The target is a DUF2958 domain-containing protein from Mesorhizobium, or possibly one domain of it. The site combines a helix running into an arginine-bearing loop with a neighbouring patch of aromatic and other nonpolar side chains.

Target sequence: MIPIAQMEKLLENGRASAERGRSLDHFPVVRIISLDTGSEWLLSERSPHNDMLAFGAFFPGDGSVPLMGWVSIPGLIYNRSRAGRLLDFDPDYRPSKPIGAIAPEVRFVGEIPSKP

Starting antibody Fv, heavy and light variable domains: VH: QVQLQHSGGGLEQPGGSLRISCAASGFTVRDYAMSWVRQAPGKGLQWVSTILAYSGATHYADSVRGRFTVSRDTSKNMVYLQMNSLRVEDTALYYCVKGDGRKFFWGQGTLVTVSS VL: DIQMTQSPATLSVSPGETVTLSCRASQSVGYLLAWYRHKAGQAPMILVSGASYRQSGAPARFSGSGYGTEFTLTITSLQSEDFAVYYCLQYEDDLWTFGQGTKVEVK

The two are predicted to dock like this:
Amino acid sequence: MIPIAQMEKLLENGRASAERGRSLDHFPVVRIISLDTGSEWLLSERSPHNDMLAFGAFFPGDGSVPLMGWVSIPGLIYNRSRAGRLLDFDPDYRPSKPIGAIAPEVRFVGEIPSKP
Amino acid sequence: QVQLQHSGGGLEQPGGSLRISCAASGFTVRDYAMSWVRQAPGKGLQWVSTILAYSGATHYADSVRGRFTVSRDTSKNMVYLQMNSLRVEDTALYYCVKGDGRKFFWGQGTLVTVSS
Amino acid sequence: DIQMTQSPATLSVSPGETVTLSCRASQSVGYLLAWYRHKAGQAPMILVSGASYRQSGAPARFSGSGYGTEFTLTITSLQSEDFAVYYCLQYEDDLWTFGQGTKVEVK
């Protein structure tokens, strides 16, 4: 599960972006990894308009182009529950640069996958 | 469904005053950053001012600071630009712009002409 | 203020050609860069935001790329409506700045 402090940081970032009318280039807050596929989510915001939506980057396990967009938090939680411990939250994640710098070749989409 | 309807443009003399308006529909103005952008005849686009969502903090281009005031009326869902001490170089088509993450919505603009 | 510099100032090309427009920021704007097409007598049309996110309604022949200070807009197979002026906009900070424009005109 995502710690409460990180959920609040996601929302803090989302409020800053919403106040300015744009998705700012925040440092990611939450890292989720699929242990069986190697897929990875880096989440940077939660929408203050719908706090069950997170914004971030998805790195497909097959190495194809990363995607950036919105994802359902309940969708991520559901797939973690179904997959058991195959989707894991990284409790030691320490980002060193903004989310856009991590994936400068990202393709922006409306919605990123919630499944590995 | 986002619509931005402009009004209040017209002809003024240098040193005069004019208020232009942007009526928003399809969203609540308080929840989004709203900006004014202008284009002088035969020139490029120029940012004029922004009022931030929620806080209502305001920002201005140097060329208009102290003369123009951006404001909103959340009960009427309106954004305003009060233009005082008008100069000939303020002659432009003025656009109201809504920022929404990775999307921007523009109205049709209203023409302000300042001439002796 | 973050200064945005577009190049070239004018580009003379034939329909069907592929062109690349450039935009440079005086300091990093991350991915917070947008591209607009402006035709005389019409409102500006946003094509791309977030450096590379093509807007709904923008034709698929438009693609943007870049991060930080260097950005490009590529237009493949130019159509008659694409002969217009193109602007980049940085919106990383609260003081948005536009480039001076690149005019794309028929040869």

Numbering runs sequentially along each chain; binder residues are marked heavy or light, and all others are the target's. Every structure and effect on binding here is a computed estimate, not a measurement.

At the start, the heavy chain lies against Glu19, Arg20, Gly21 and His49, the third light loop surrounds Arg22, and both chains touch Phe108. This design is our first reference.

After changing heavy Asp100 to Lys and heavy Arg102 to Lys, the binder is predicted to hold on more loosely than the reference. Heavy Asp100 made a backbone hydrogen bond with Gly21, and heavy Arg102 lay against Phe55 and Phe108. The candidate has no reliable pose, though extra positive charge may suit this arginine-rich site poorly.

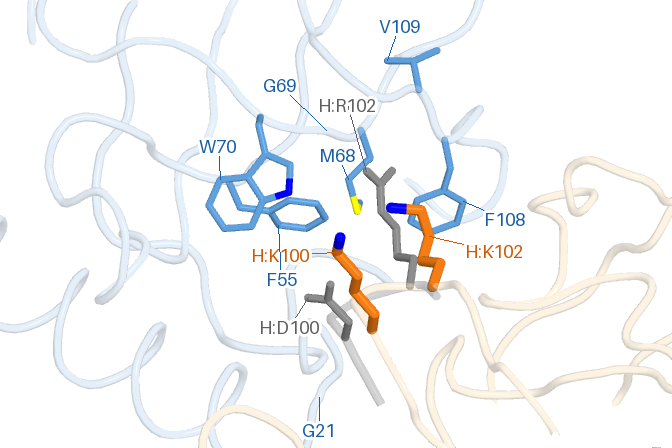
Heavy Asp100 to Lys and Arg102 to Lys near target Gly21, Phe55 and Phe108, with old side chains gray, new ones orange and target residues blue. Throughout, dashed lines are the polar contacts of just the one model drawn; the discussion ignores those that don't recur across predictions.

If we introduce heavy Arg102 to His and light Asp93 to Phe, we expect steady binding. The histidine keeps Phe108 but loses Phe55. Light Phe93 still bonds to Arg22 through its backbone, which may explain why such a different side chain is tolerated.

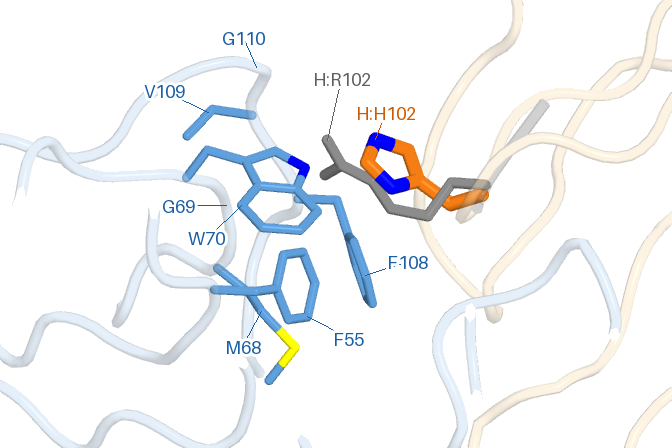
Heavy Arg102 to His near target Phe55 and Phe108.

If heavy Tyr54 to Leu and light Asp94 to Leu were made, predicted binding would be badly compromised. Heavy Tyr54 only grazed Ala18, Glu19 and His49, whereas light Asp94 formed salt bridges with Arg20 and Arg22. No dependable pose emerges, but leucine cannot pair with arginine, so I suspect the lost carboxylate.

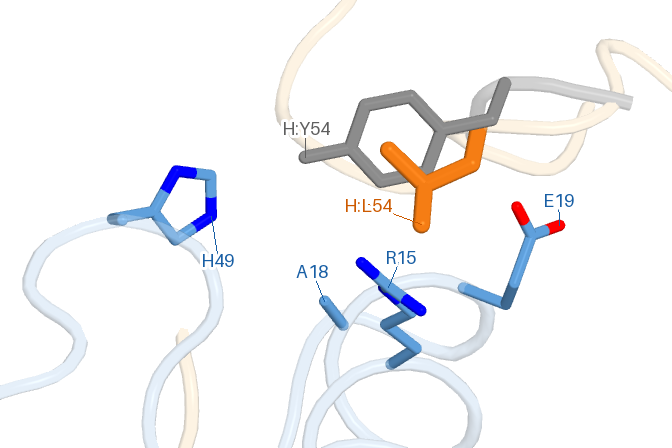
Heavy Tyr54 to Leu near target Ala18, Glu19 and His49.

The computed binding call for heavy Leu52 to Ile with light Tyr91 to Phe is a large loss. Heavy Leu52 rested on Glu19 and Arg20, while light Tyr91 lay against Arg22 and bonded to it through the backbone. Both changes are conservative, and with the new pose uncertain, the contacts offer no explanation.

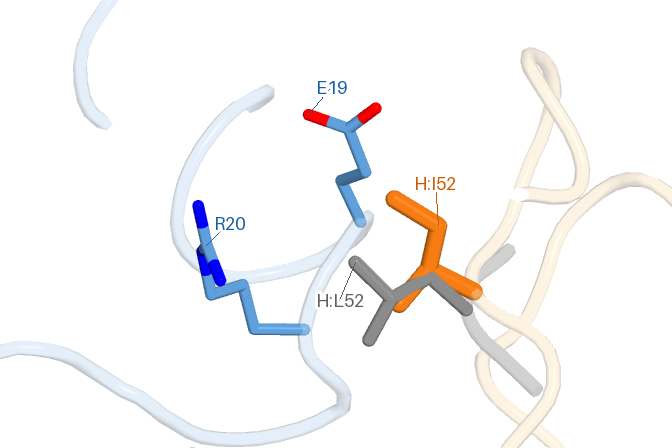
Heavy Leu52 to Ile beside target Glu19 and Arg20.

Incorporating heavy Tyr32 to Leu and light Leu32 to Phe is predicted to reduce affinity sharply. The tyrosine leaned on His49, and the leucine fitted against Arg22 and Leu24. A phenyl ring might crowd that loop, but the candidate cannot be placed well enough to tell.

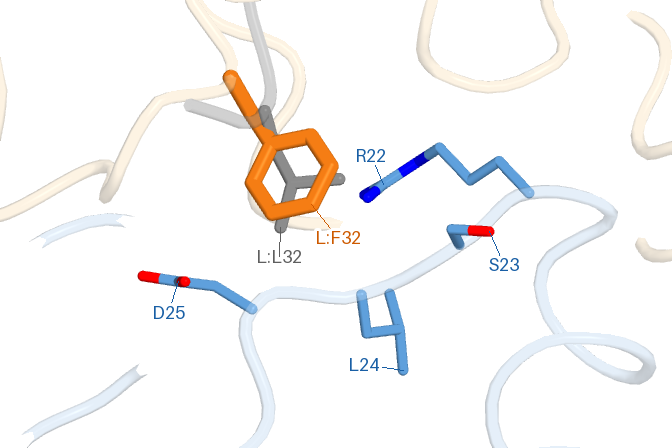
Light Leu32 to Phe beside target Arg22 and Leu24.

When you put heavy Ala53 to Asn and light Asp93 to Gln into the binder, modelled affinity falls steeply. Both original residues made backbone hydrogen bonds, to Glu19 and Arg22 respectively, and the new arrangement is unresolved. Since light 93 accepted phenylalanine, heavy 53, pressed against Glu19, is the likelier culprit.

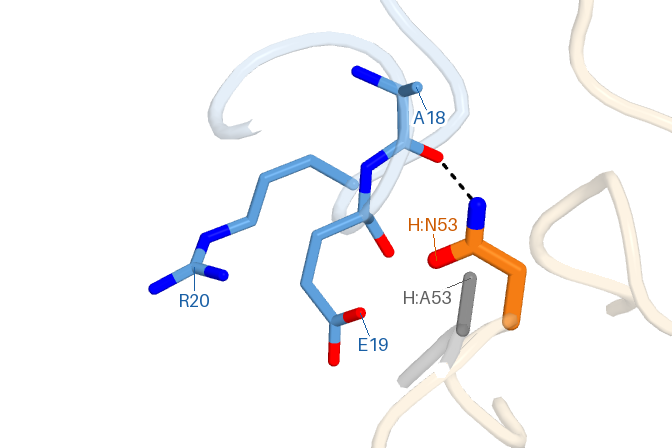
Heavy Ala53 to Asn near target Glu19 and Arg20.

After heavy Ala33 to Leu and heavy Asp100 to Ala, the predicted hold is looser than the reference's. Heavy Leu33 still meets Arg20, but heavy Ala100 loses the backbone bond to Gly21, perhaps because the loop shifts. A new hydrogen bond from heavy Tyr54 to His49 apparently does not compensate.

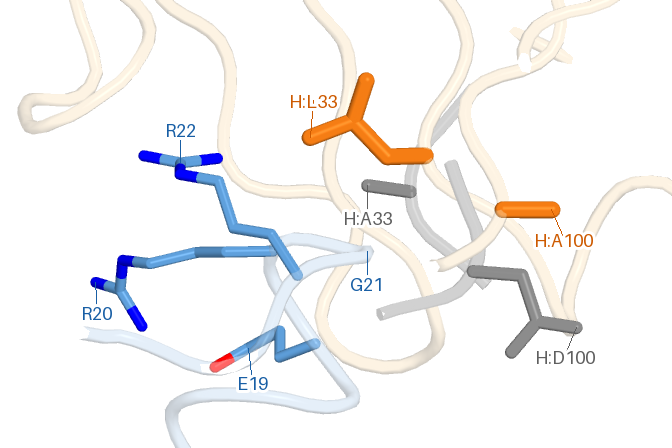
Heavy Ala33 to Leu and Asp100 to Ala near target Arg20 and Gly21.

If we introduce heavy Leu52 to Glu and light Glu92 to Asp, we expect much looser binding. Light Glu92 bonded to Arg22 through its backbone, which aspartate could also do. Heavy Glu52, however, would replace nonpolar packing with an acid beside Glu19. Repulsion is plausible, though no trustworthy pose confirms it.

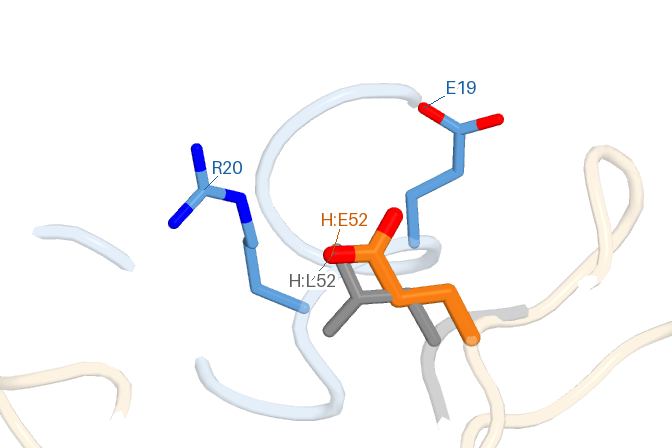
Heavy Leu52 to Glu beside target Glu19 and Arg20.

If heavy Gly99 to Thr and light Tyr31 to Thr were made, predicted binding would be essentially untouched. Light 31 gives up its hydrogen bonds to the Ser23 and Leu24 backbone and its packing on Asp25, Gly100 and Phe108. Heavy Thr99 only brushes the target, but heavy Ala33 gains a backbone bond with Arg20 and heavy Tyr32 reaches Gly21, possibly offsetting the losses. The starting design remains the reference.

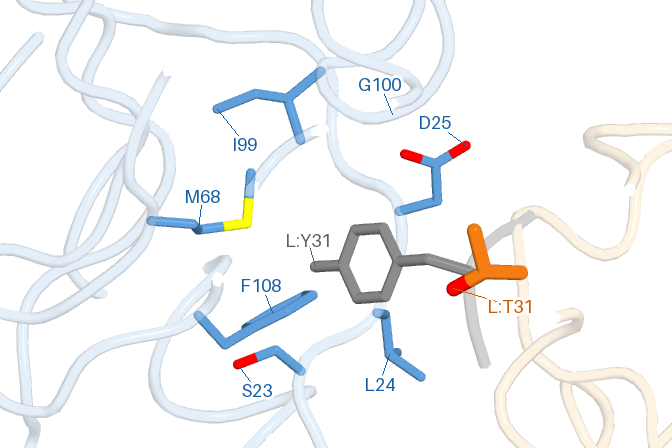
Light Tyr31 to Thr near target Ser23, Leu24, Asp25 and Phe108.

The computed call for heavy Tyr32 to Arg with heavy Gly99 to Leu is a gain. Where glycine scarcely reached Gly21, leucine packs against Gly21 and Arg22, probably filling spare room. Heavy Arg32 largely lets go of His49, while heavy Tyr54 now packs and hydrogen-bonds there. The credit cannot be divided, and both changes enter the reference.

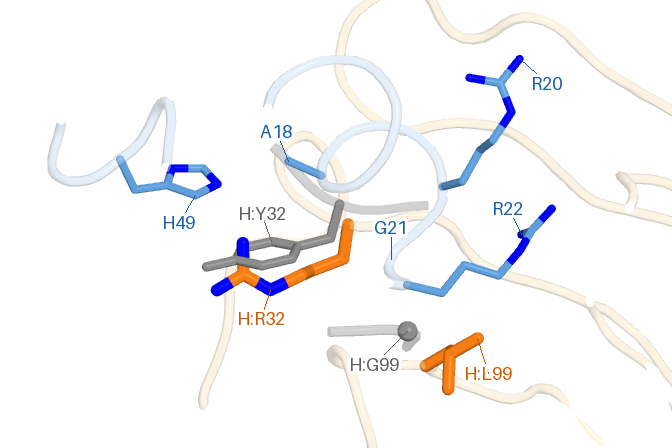
Heavy Gly99 to Leu and Tyr32 to Arg near target Gly21, Arg22 and His49.

Incorporating light Gly30 to His and light Leu32 to Ser should, by prediction, greatly reduce affinity. The histidine adds packing on Asp25, but the small serine loses Leu24 and hardly reaches Arg22. Heavy Leu99 also leaves Arg22, and light Tyr31 trades its Ser23 and Leu24 bonds for one to Ala103, suggesting that the target loop is less well seated.

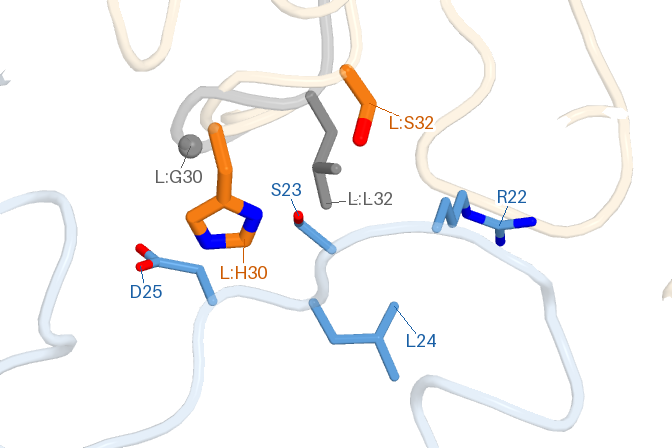
Light Leu32 to Ser and Gly30 to His along target Arg22 to Asp25.

When you put heavy Arg102 to Glu and light Glu92 to Asp into the binder, predicted affinity rises. Each keeps its contact, with Phe108 and Arg22 respectively, while heavy Tyr54 settles onto Ala18 and Glu19 and adds a backbone bond to Glu19. A more negative binder may better complement the target's arginines. Both changes carry forward, and light Asp92's presence here points to heavy Glu52 as the earlier problem.

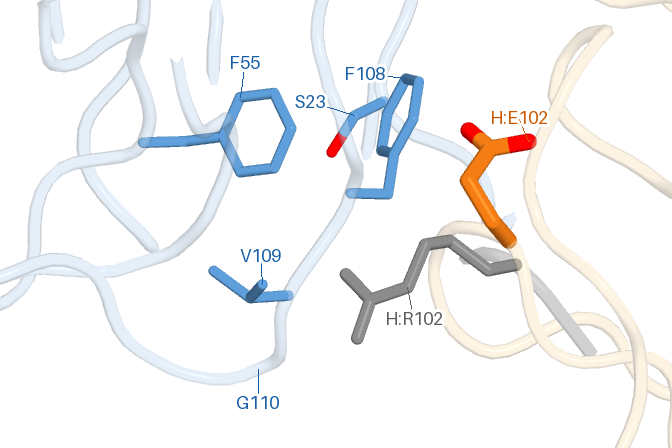
Heavy Arg102 to Glu near target Ser23, Phe55 and Phe108.

After light Ser52 to Thr and light Tyr91 to Phe, the modelled hold is looser than the reference's. Threonine turns a glancing contact into a hydrogen bond to the Val106 backbone, and phenylalanine preserves the Arg22 contacts. Yet heavy Tyr54 loses Ala18 and Glu19, so the cost may lie across the interface.

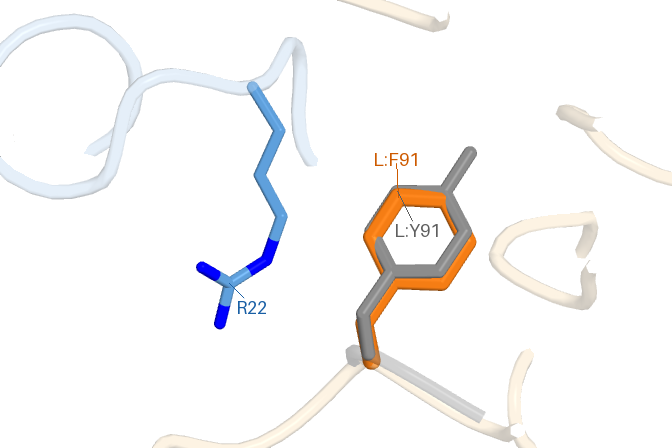
Light Tyr91 to Phe beside target Arg22.

If we introduce light Gly30 to Leu and light Ser52 to Thr, we expect far looser binding. Leucine packs on Asp25, and threonine meets Arg107 and bonds to the Phe108 backbone. Meanwhile heavy Tyr54 loses its His49 bond, heavy Leu99 leaves Arg22, and light Tyr31 releases Ser23. The last two also happened with light His30, hinting that bulk at light 30 displaces the binder.

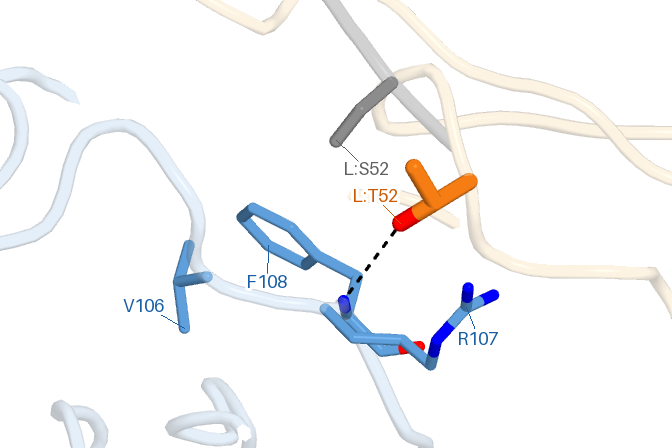
Light Ser52 to Thr near target Val106, Arg107 and Phe108.

If heavy Ala53 to Glu and light Asp92 to Tyr were made, predicted binding would be compromised. Both positions keep their contacts, with Glu19 and Arg22, so these do not explain it. Charge might: an acid arrives beside Glu19 while another leaves the vicinity of Arg22.

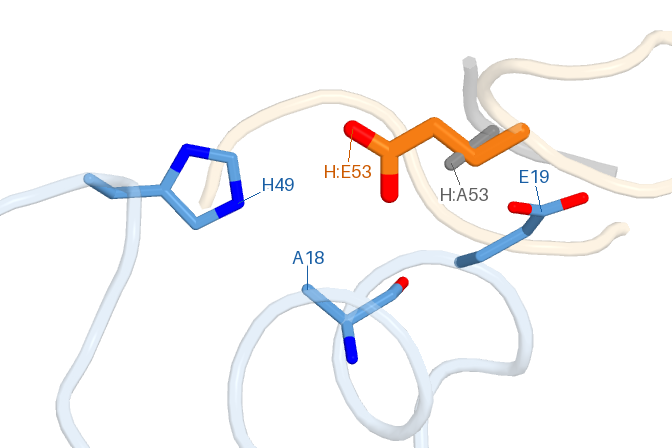
Heavy Ala53 to Glu near target Ala18, Glu19 and His49.

The computed call for heavy Gly101 to Gln with light Tyr31 to Phe is a gain. Glutamine exchanges the backbone bond with Gly21 for packing on Trp70. Phenylalanine gives up the tyrosine's hydrogen bonds and Gly100, but packs on Ser23, Leu24 and Phe55 as well as Asp25, Met68 and Phe108. Heavy Glu102 and light Ser52 gain bonds to the backbone of Ser23 and Phe108 respectively. Fuller coverage of the nonpolar patch probably helps, and both changes are kept.

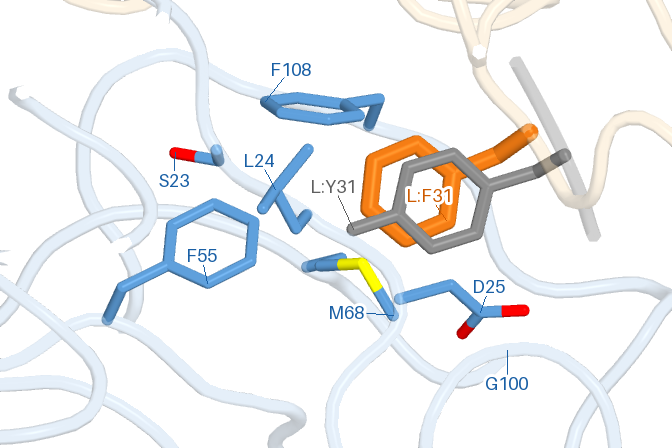
Light Tyr31 to Phe among target Leu24, Phe55, Met68 and Phe108.

That candidate is the best overall, with a confidently modelled interface and much better predicted binding than the start. It carries heavy Arg32, Leu99, Gln101 and Glu102, and light Phe31 and Asp92. In this final model, heavy Arg32 hydrogen-bonds to His49.

Final sequence: VH: QVQLQHSGGGLEQPGGSLRISCAASGFTVRDRAMSWVRQAPGKGLQWVSTILAYSGATHYADSVRGRFTVSRDTSKNMVYLQMNSLRVEDTALYYCVKLDQEKFFWGQGTLVTVSS VL: DIQMTQSPATLSVSPGETVTLSCRASQSVGFLLAWYRHKAGQAPMILVSGASYRQSGAPARFSGSGYGTEFTLTITSLQSEDFAVYYCLQYDDDLWTFGQGTKVEVK

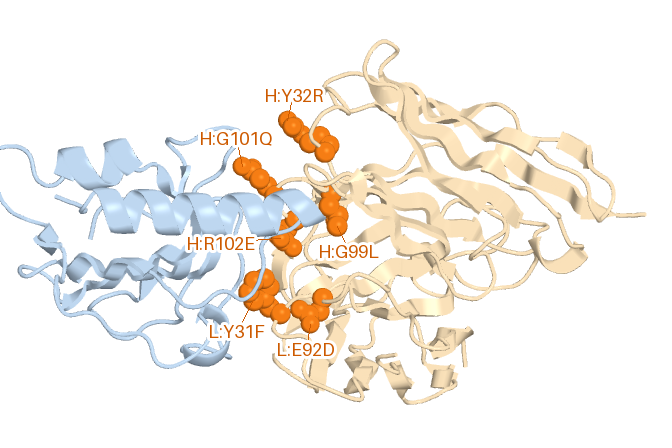
The final complex, target pale blue and binder pale orange, with side chains that differ from the start as orange spheres.

Since the changes came in pairs, individual preferences remain inferences. The predictions favor enclosing Arg20 and Arg22 with an acid at light 94, backbone hydrogen bonds from light 91 to 93, and leucines at light 32 and heavy 99. Against Glu19, they favor leucine at heavy 52, alanine at heavy 53 and tyrosine at heavy 54. Around Phe55, Met68, Trp70 and Phe108, they favor phenylalanine at light 31, glutamine at heavy 101 and glutamate at heavy 102, with light Tyr53 and Tyr67 retained on the flanks. They argue against acids beside Glu19, bulk at light 30, and replacing heavy Asp100, light Ser52 or light Tyr91, even where a replacement adds a local contact.